Biochemist: A glutamate just beyond one of the target's strands meets a nanobody with both its backbone and its charged side chain. That target is a DUF2116 family Zn-ribbon domain-containing protein from Bacteroidota.

The target sequence is: MGDTRKCLECGSEIYGRVDKKFCSDQCRNTYNNRIHADSNAYIRKVNYLLRKNRRILEELLEHTEKDARRVHKSKLTDKGFSFDYYTNIYKTKSNKYYYFSYEYGFTKLDDDYFTVVKREDYLK

The starting nanobody is: EVQLLESGGGLVQAGDSLRLSCAASGRTISNYPMGWFRQAPGKEREFVAAIRGLSGKTYYADSVKGRFTISRDNAKNTVYLQMNSLKPEDTAIYYCAAGPPGIRLLSDDESDYDYWGQGTQVTVSS

Backbone model:
């Protein structure tokens, strides 16, 4: 039971040193290549969603006179906005939370309304 | 931690000018969006003027546009409201407010401001 060791890629029994995890160099290379590709794909998916969110927020603020725009949640969800990811949060003293996708962000109001805002840029 | 203290209020006659000051302490306010609000007896607090933290762009209530000017002196850590051509309808307690630092904001909504002064009375007689 515990003395049967299996290749992490193909499941074949392995022999030799107790720290051996693959039956062959080929299986080791295939396993490592797949793991790298999977983690890179996840990172790219999250980055895509963050950039999409940023573009949605940017479009909502185009041509606003007051620098901020109050919108119903449907203005975000109809464009495919994802509430699962953000780059950072800013919490005010009054316990208002701003969620940012880069320089554009939002804070939640009552009744499924949101205020959309942009950061003043301090990256210089 | 930001503390705001208004000054410069008083009793004036219609047509007079008055300058309010809002001195900030505890933190430098150069990147804070700032605003002035006022409350007349028996009325809700209403927006007067707003100014951005960095660019200094301004926004005014229609009732004061052309008569009032909001400005900022970062060296003195102070925001001003220059009030010209005062009317009896301008009689109110005037409040200075600060929003979240680093956020671009010209807002007429008091809920967007986190820090408030105690107010200064302006009374305009006819």
């Amino acid at each position: 039971m515990g003395d049967t060791r299996k290749c992490l890629e193909c499941g074949s029994e392995i022999y030799g040193r107790v720290d051996k995890k693959f039956c062959s160099d080929q299986c080791r290379n295939t396993y490592n290549n797949r793991i790298h590709a999977d983690s890179n794909a996840y990172i790219r998916k999250v980055n895509y969603l963050l950039r999409k969110n940023r573009r949605i927020l940017e479009e909502l603020l185009e041509h606003t006179e007051k620098d901020a725009r109050r919108v119903h949640k449907s203005k975000l969800t109809d464009k495919g906005f994802s509430f699962d990811y953000y780059t950072n949060i800013y919490k005010t003293k009054s316990n208002k939370y701003y969620y940012f996708s880069y320089e554009y962000g939002f804070t939640k109001l009552d009744d499924d309304y949101f205020t959309v805002v942009k950061r003043e840029d301090y990256l210089k | 931690e930001v503390q705001l203290l208004e000054s410069g209020g008083g009793l004036v006659q219609a047509g007079d000018s008055l300058r309010l000051s809002c001195a900030a302490s505890g933190r430098t306010i150069s990147n804070y969006p700032m605003g002035w609000f006022r409350q007349a007896p028996g009325k809700e607090r209403e927006f007067v003027a707003a100014i951005r933290g960095l660019s200094g762009k301004t926004y005014y209530a229609d009732s004061v546009k052309g008569r009032f000017t909001i400005s900022r002196d970062n060296a003195k850590n102070t925001v001003y409201l220059q009030m010209n051509s005062l009317k009896p309808e301008d009689t109110a307690i005037y409040y200075c407010a600060a929003g979240p630092p680093g956020i671009r904001l010209l807002s007429d909504d008091e809920s967007d401001y986190d820090y408030w002064g105690q107010g200064t009375q302006v009374t305009v007689s006819s």

How do they fit together?

Structural biologist: All structures and binding effects here are calculated, not measured. Numbering runs sequentially along each chain, without an antibody scheme. The glutamate is target E120. In the binder's CDR3, G102 and R104 make backbone hydrogen bonds with target E120 and K118, while I103 rests against target Y98, F100 and V117. From CDR2, R52 forms a salt bridge with target D67.

Biochemist: What does the binder mutation D112N do in CDR3?

Structural biologist: It is predicted to be neutral. The aspartate only grazes target K96 and Y98, while the asparagine hydrogen-bonds to K96. That bond brings no evident gain, so the starting design remains the incumbent, the best so far.

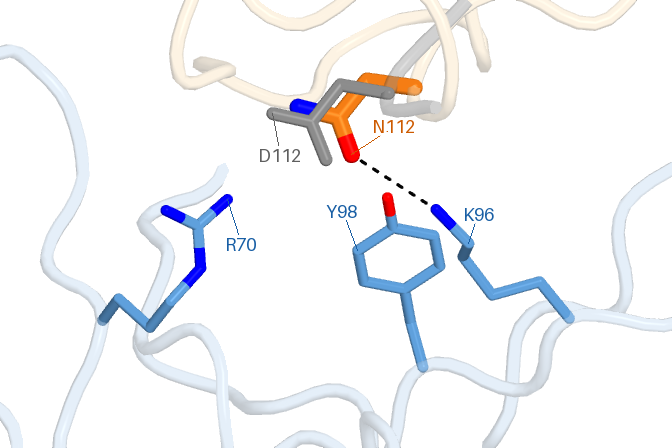
D112N is shown near target R70, K96 and Y98, with the old side chain gray, the new one orange and target residues blue. Only one of the repeated predictions is pictured each time, with dashes for its possible hydrogen bonds; the text goes by what most predictions agree on, which may be fewer bonds.

Biochemist: And D109E, in the same loop?

Structural biologist: Predicted binding is about the same. The aspartate brushes target R70, and the longer glutamate finds no stable partner. There seems little to lose here, and the incumbent stays.

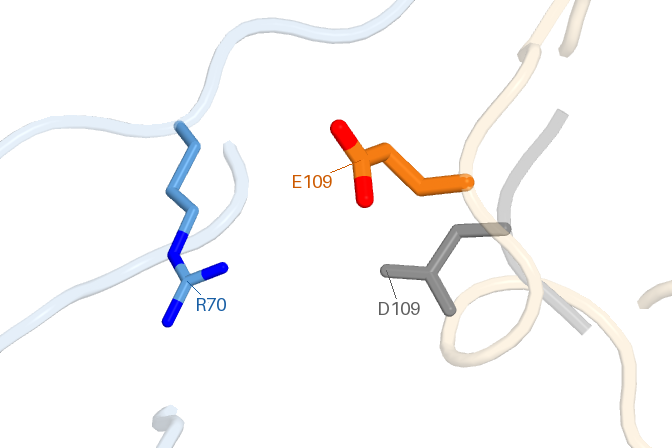
D109E is shown with target R70.

Biochemist: How about D114E, also in CDR3?

Structural biologist: That is predicted to improve binding. The aspartate lies against target T92 and hydrogen-bonds to S94. Glutamate keeps both interactions and adds hydrogen bonds to T92 and the S94 backbone. Its extra methylene probably brings the carboxylate within better reach of these polar groups. D114E is carried forward.

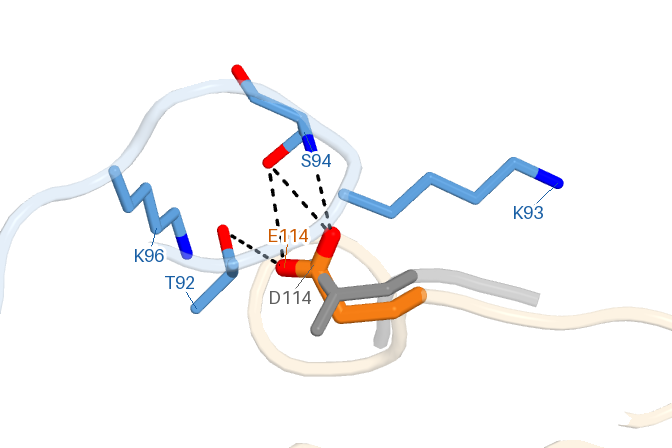
D114E is shown with target T92, K93, S94 and K96.

Biochemist: What does D112N do on that background?

Structural biologist: Again the calculation is indifferent. In this incumbent, D112 has a salt bridge with target K96, which the uncharged asparagine reduces to a glancing contact. Elsewhere, binder Y59 gains a hydrogen bond to target D67 and binder D108 loses its salt bridge with target K66. The shifts may offset each other, and the mutation is not kept.

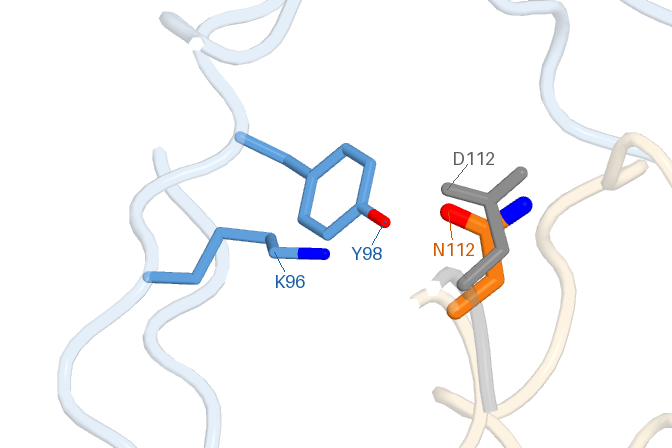
D112N is shown with target K96 and Y98.

Biochemist: What about R52K in CDR2?

Structural biologist: The lysine variant is predicted to bind more weakly and is dropped. Both side chains touch target D67 and form a salt bridge with it, so charge alone cannot explain this. Binder R104 and L106 lose packing against D67, and P101 against target Y90. Arginine's broad guanidinium group may support the surrounding arrangement better.

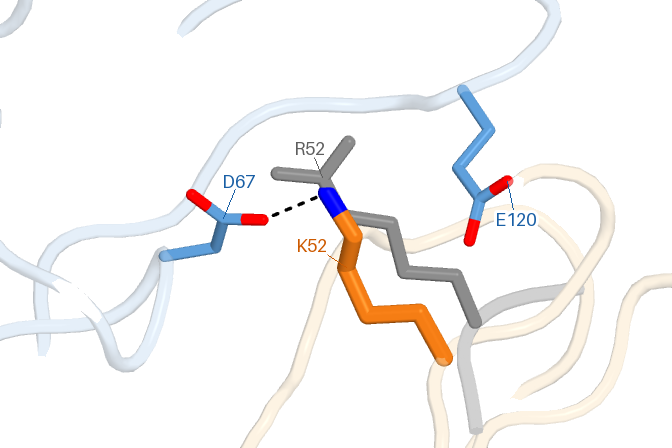
R52K is shown with target D67 and E120.

Biochemist: And L54H, nearby?

Structural biologist: No real change in binding is predicted. Leucine lies against target E120 and D121, with a backbone hydrogen bond to E120, whereas histidine holds no lasting contact. Binder R104 gains a salt bridge with E120, which may compensate. Leucine stays.

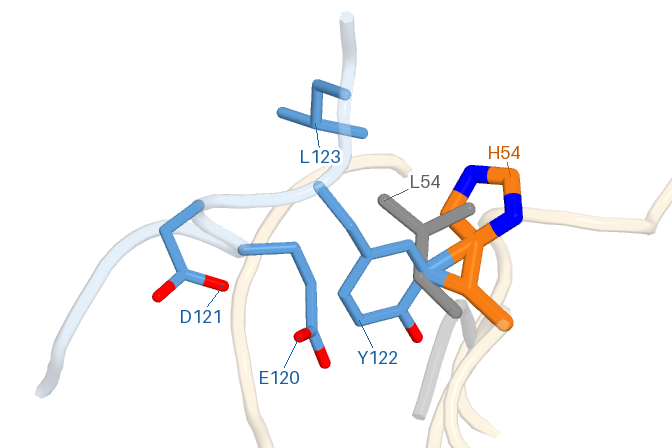
L54H is shown with target E120, D121, Y122 and L123.

Biochemist: What happens with S55Y in the same loop?

Structural biologist: It is predicted to be neutral. Serine's backbone hydrogen bond to target E120 disappears, and the tyrosine ring finds no steady partner. Binder R104 gains a salt bridge with E120, and binder D109 and D112 engage target R70, perhaps balancing the loss. The incumbent stands.

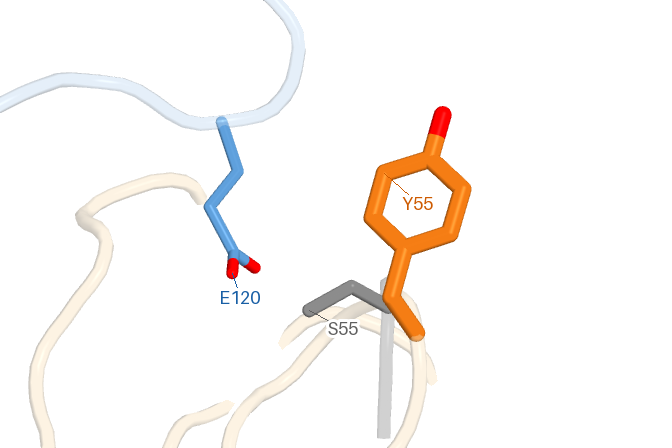
S55Y is shown with target E120.

Biochemist: Suppose L106H, S111Y and Y115F come together in CDR3?

Structural biologist: That design is predicted to bind far worse and is discarded. In the incumbent, L106 lies against target K66 and D67 and pairs backbones with K66, S111 makes a backbone hydrogen bond to target K96, and Y115 touches target K93. The variant cannot be placed reliably on the target, so its contacts are unknown and no single mutation can be blamed.

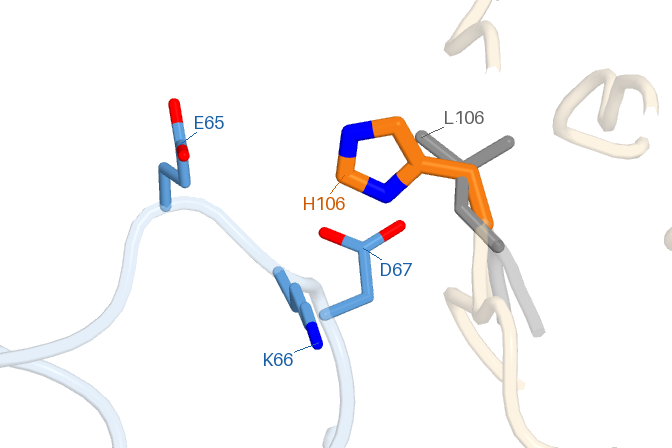
L106H is shown with target E65, K66 and D67.

Biochemist: What about D112T in CDR3?

Structural biologist: The calculation disfavors it, so aspartate stays. The salt bridge with target K96 gives way to faint contacts with K96, Y98 and T115, while binder P100, P101 and I103 readjust around target Y90 and T92. Asparagine loses that bridge without a predicted penalty, so threonine's branched shape is a likelier cause than its lack of charge.

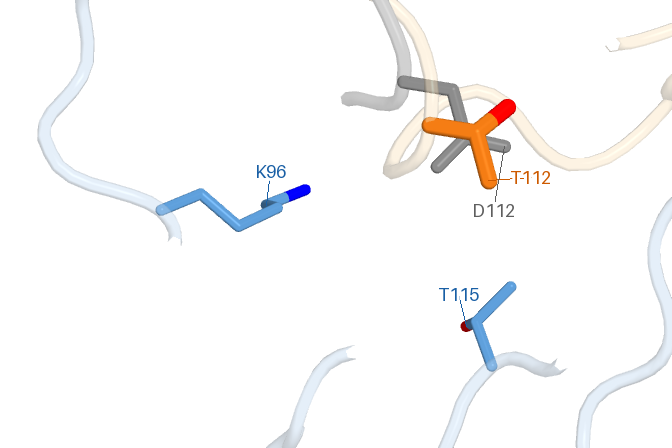
D112T is shown with target K96 and T115.

Biochemist: And D108N, along the same loop?

Structural biologist: It is predicted to impair binding and is set aside. Aspartate sits against target K66 in a salt bridge, while asparagine keeps no stable contact. The likely cost is losing that ion pair with nothing in return.

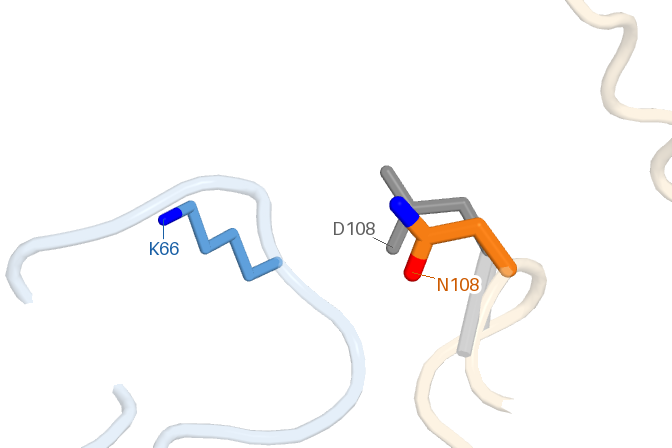
D108N is shown with target K66.

Biochemist: How does R104T fare in CDR3?

Structural biologist: It is predicted to bind worse, so arginine remains. Threonine preserves the contacts with target D67, K118 and E120 and the backbone pairing with K118. It even removes a positive charge near K118 and adds a hydrogen bond to that backbone. The local contacts don't explain the result, although binder D112 loses its salt bridge with target K96.

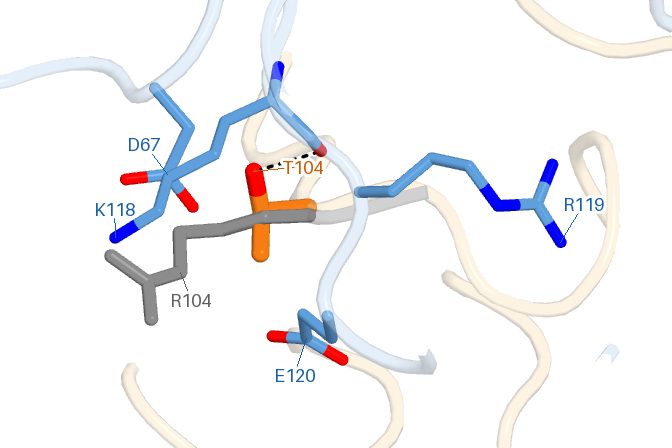
R104T is shown with target D67, K118, R119 and E120.

Biochemist: What if R52K, R104S and E114D are combined?

Structural biologist: Together they are predicted to be deleterious. Lysine pairs with target E65 instead of D67. Serine keeps the backbone pairing with target K118 but loses touch with D67. Aspartate retains hydrogen bonds to target S94 but gives up T92 for a contact with K93. Any of these could contribute, and none is kept.

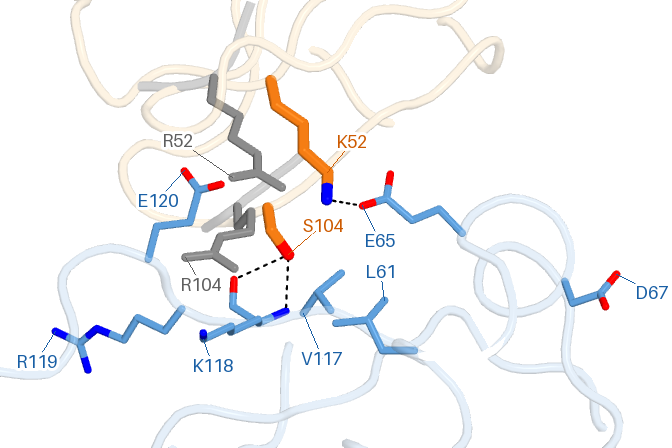
R104S and R52K are shown with target residues including E65, D67, K118 and E120.

Biochemist: What does S107Y do in CDR3?

Structural biologist: This variant is predicted to bind more tightly and becomes the incumbent. Serine hardly reaches target K66, whereas tyrosine lies against target D67 and hydrogen-bonds to it. A large ring with a hydroxyl plausibly suits that aspartate by supplying both surface and a donor. Binder Y59 also gains a hydrogen bond to D67, R104 forms a salt bridge with target E120, and L106 shifts from D67 to target A68. Binder D108 loses its bridge to K66, so that pair appears dispensable when other contacts replace it.

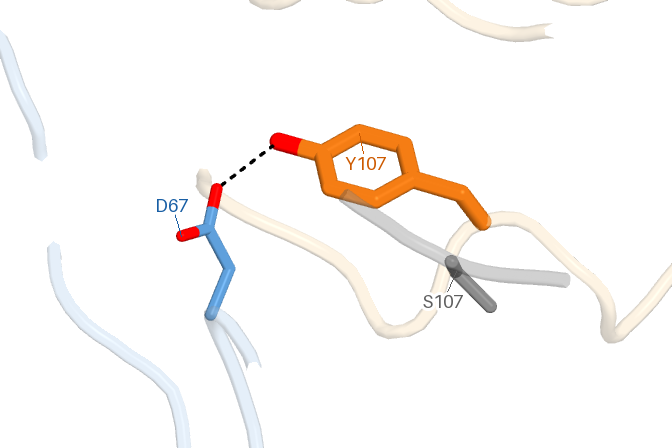
S107Y is shown with target D67.

Biochemist: And R52F in CDR2?

Structural biologist: Weaker binding is predicted, and the incumbent holds. Arginine forms a salt bridge with target D67 and touches E120, while phenylalanine merely skims E120. Binder K57 takes over the bridge, but Y107 loses its hold on D67. A nonpolar ring seems poorly matched to these acidic neighbors.

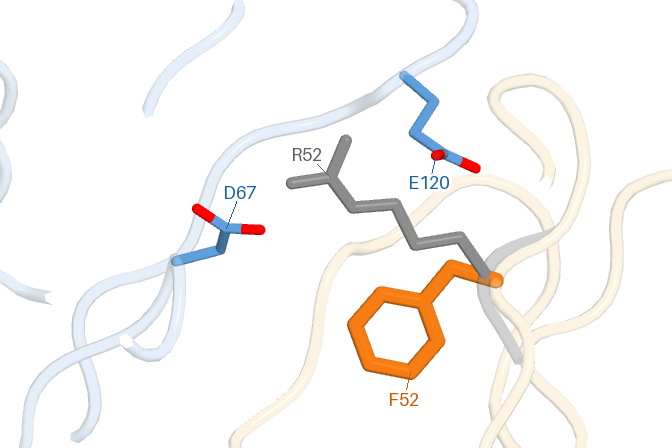
R52F is shown with target D67 and E120.

Biochemist: What about G53P in CDR2, with L105I and D112N in CDR3?

Structural biologist: The calculation favors this step, and all three are carried forward. Proline replaces glycine's backbone hydrogen bond to target E120 with packing against it, and may stiffen the loop. Isoleucine, like leucine, only grazes target D67, A68 and Y98. Asparagine gives up the salt bridge with target K96. Binder L106 gains contact with target T115, while L54 loses a backbone hydrogen bond to E120. D112N alone is predicted to be neutral on earlier backgrounds, but nothing isolates the source of this gain.

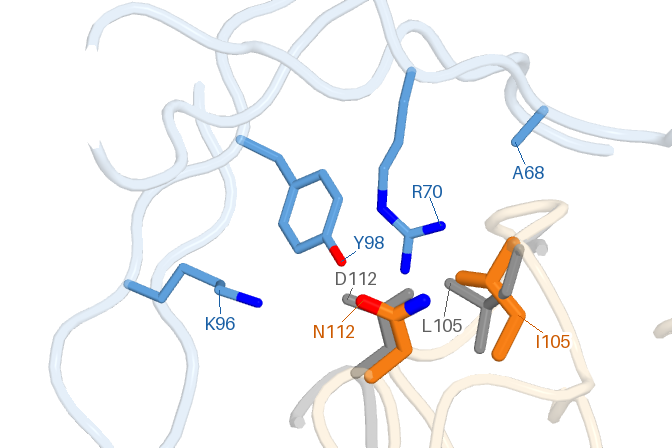
L105I and D112N are shown with target A68, R70, K96 and Y98.

Biochemist: And P101S, R104H and L106R together in CDR3?

Structural biologist: They are predicted to impair binding and are not adopted. Serine trades proline's packing against target Y90 for a backbone hydrogen bond. Histidine keeps the backbone pairing with target K118, but its salt bridge with E120 becomes a hydrogen bond. Leucine fits among target K66, A68, R70 and T115, whereas arginine keeps only A68 and brings positive charge near K66. Binder Y107 also leaves target D67. Repulsion may contribute, but the effects cannot be separated.

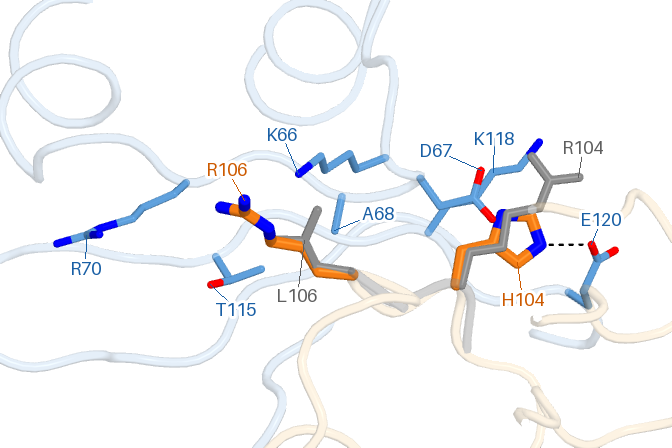
R104H and L106R are shown with target residues including K66, A68, R70, K118 and E120.

Biochemist: Which design comes out best overall?

Structural biologist: The one carrying G53P, L105I, S107Y, D112N and D114E. It is predicted to bind far better than the start, with a confidently modelled interface in which E114 now hydrogen-bonds to target Y90 and lies against Y90 and T92.

Its sequence is: EVQLLESGGGLVQAGDSLRLSCAASGRTISNYPMGWFRQAPGKEREFVAAIRPLSGKTYYADSVKGRFTISRDNAKNTVYLQMNSLKPEDTAIYYCAAGPPGIRILYDDESNYEYWGQGTQVTVSS

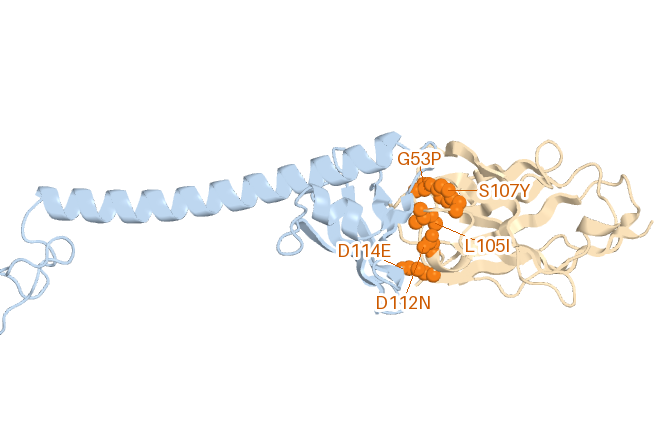
The final complex is shown with the target pale blue, the binder pale orange and side chains that differ from the start as orange spheres.

Biochemist: So what does this target want from a binder?

Structural biologist: The predictions favor a CDR3 that pairs backbones with target K118 and E120 through G102 and R104. Nonpolar P100, P101 and I103 cover the patch formed by target Y90, Y98, F100 and V117, though no step tests them singly. Around target D67 and E120, the calculation prefers arginines at binder positions 52 and 104 and a hydrogen-bonding tyrosine at 107. At 114 it favors glutamate's reach toward target T92 and its neighbors.

The predictions argue against lysine or phenylalanine at binder position 52, threonine at 104 or 112, and removing the charge at 108 while it pairs with target K66. Leucine is the safer choice at 106, although its replacements are disfavored only in combinations. Positions 54, 55 and 109 tolerate the substitutions tried, with no predicted gain.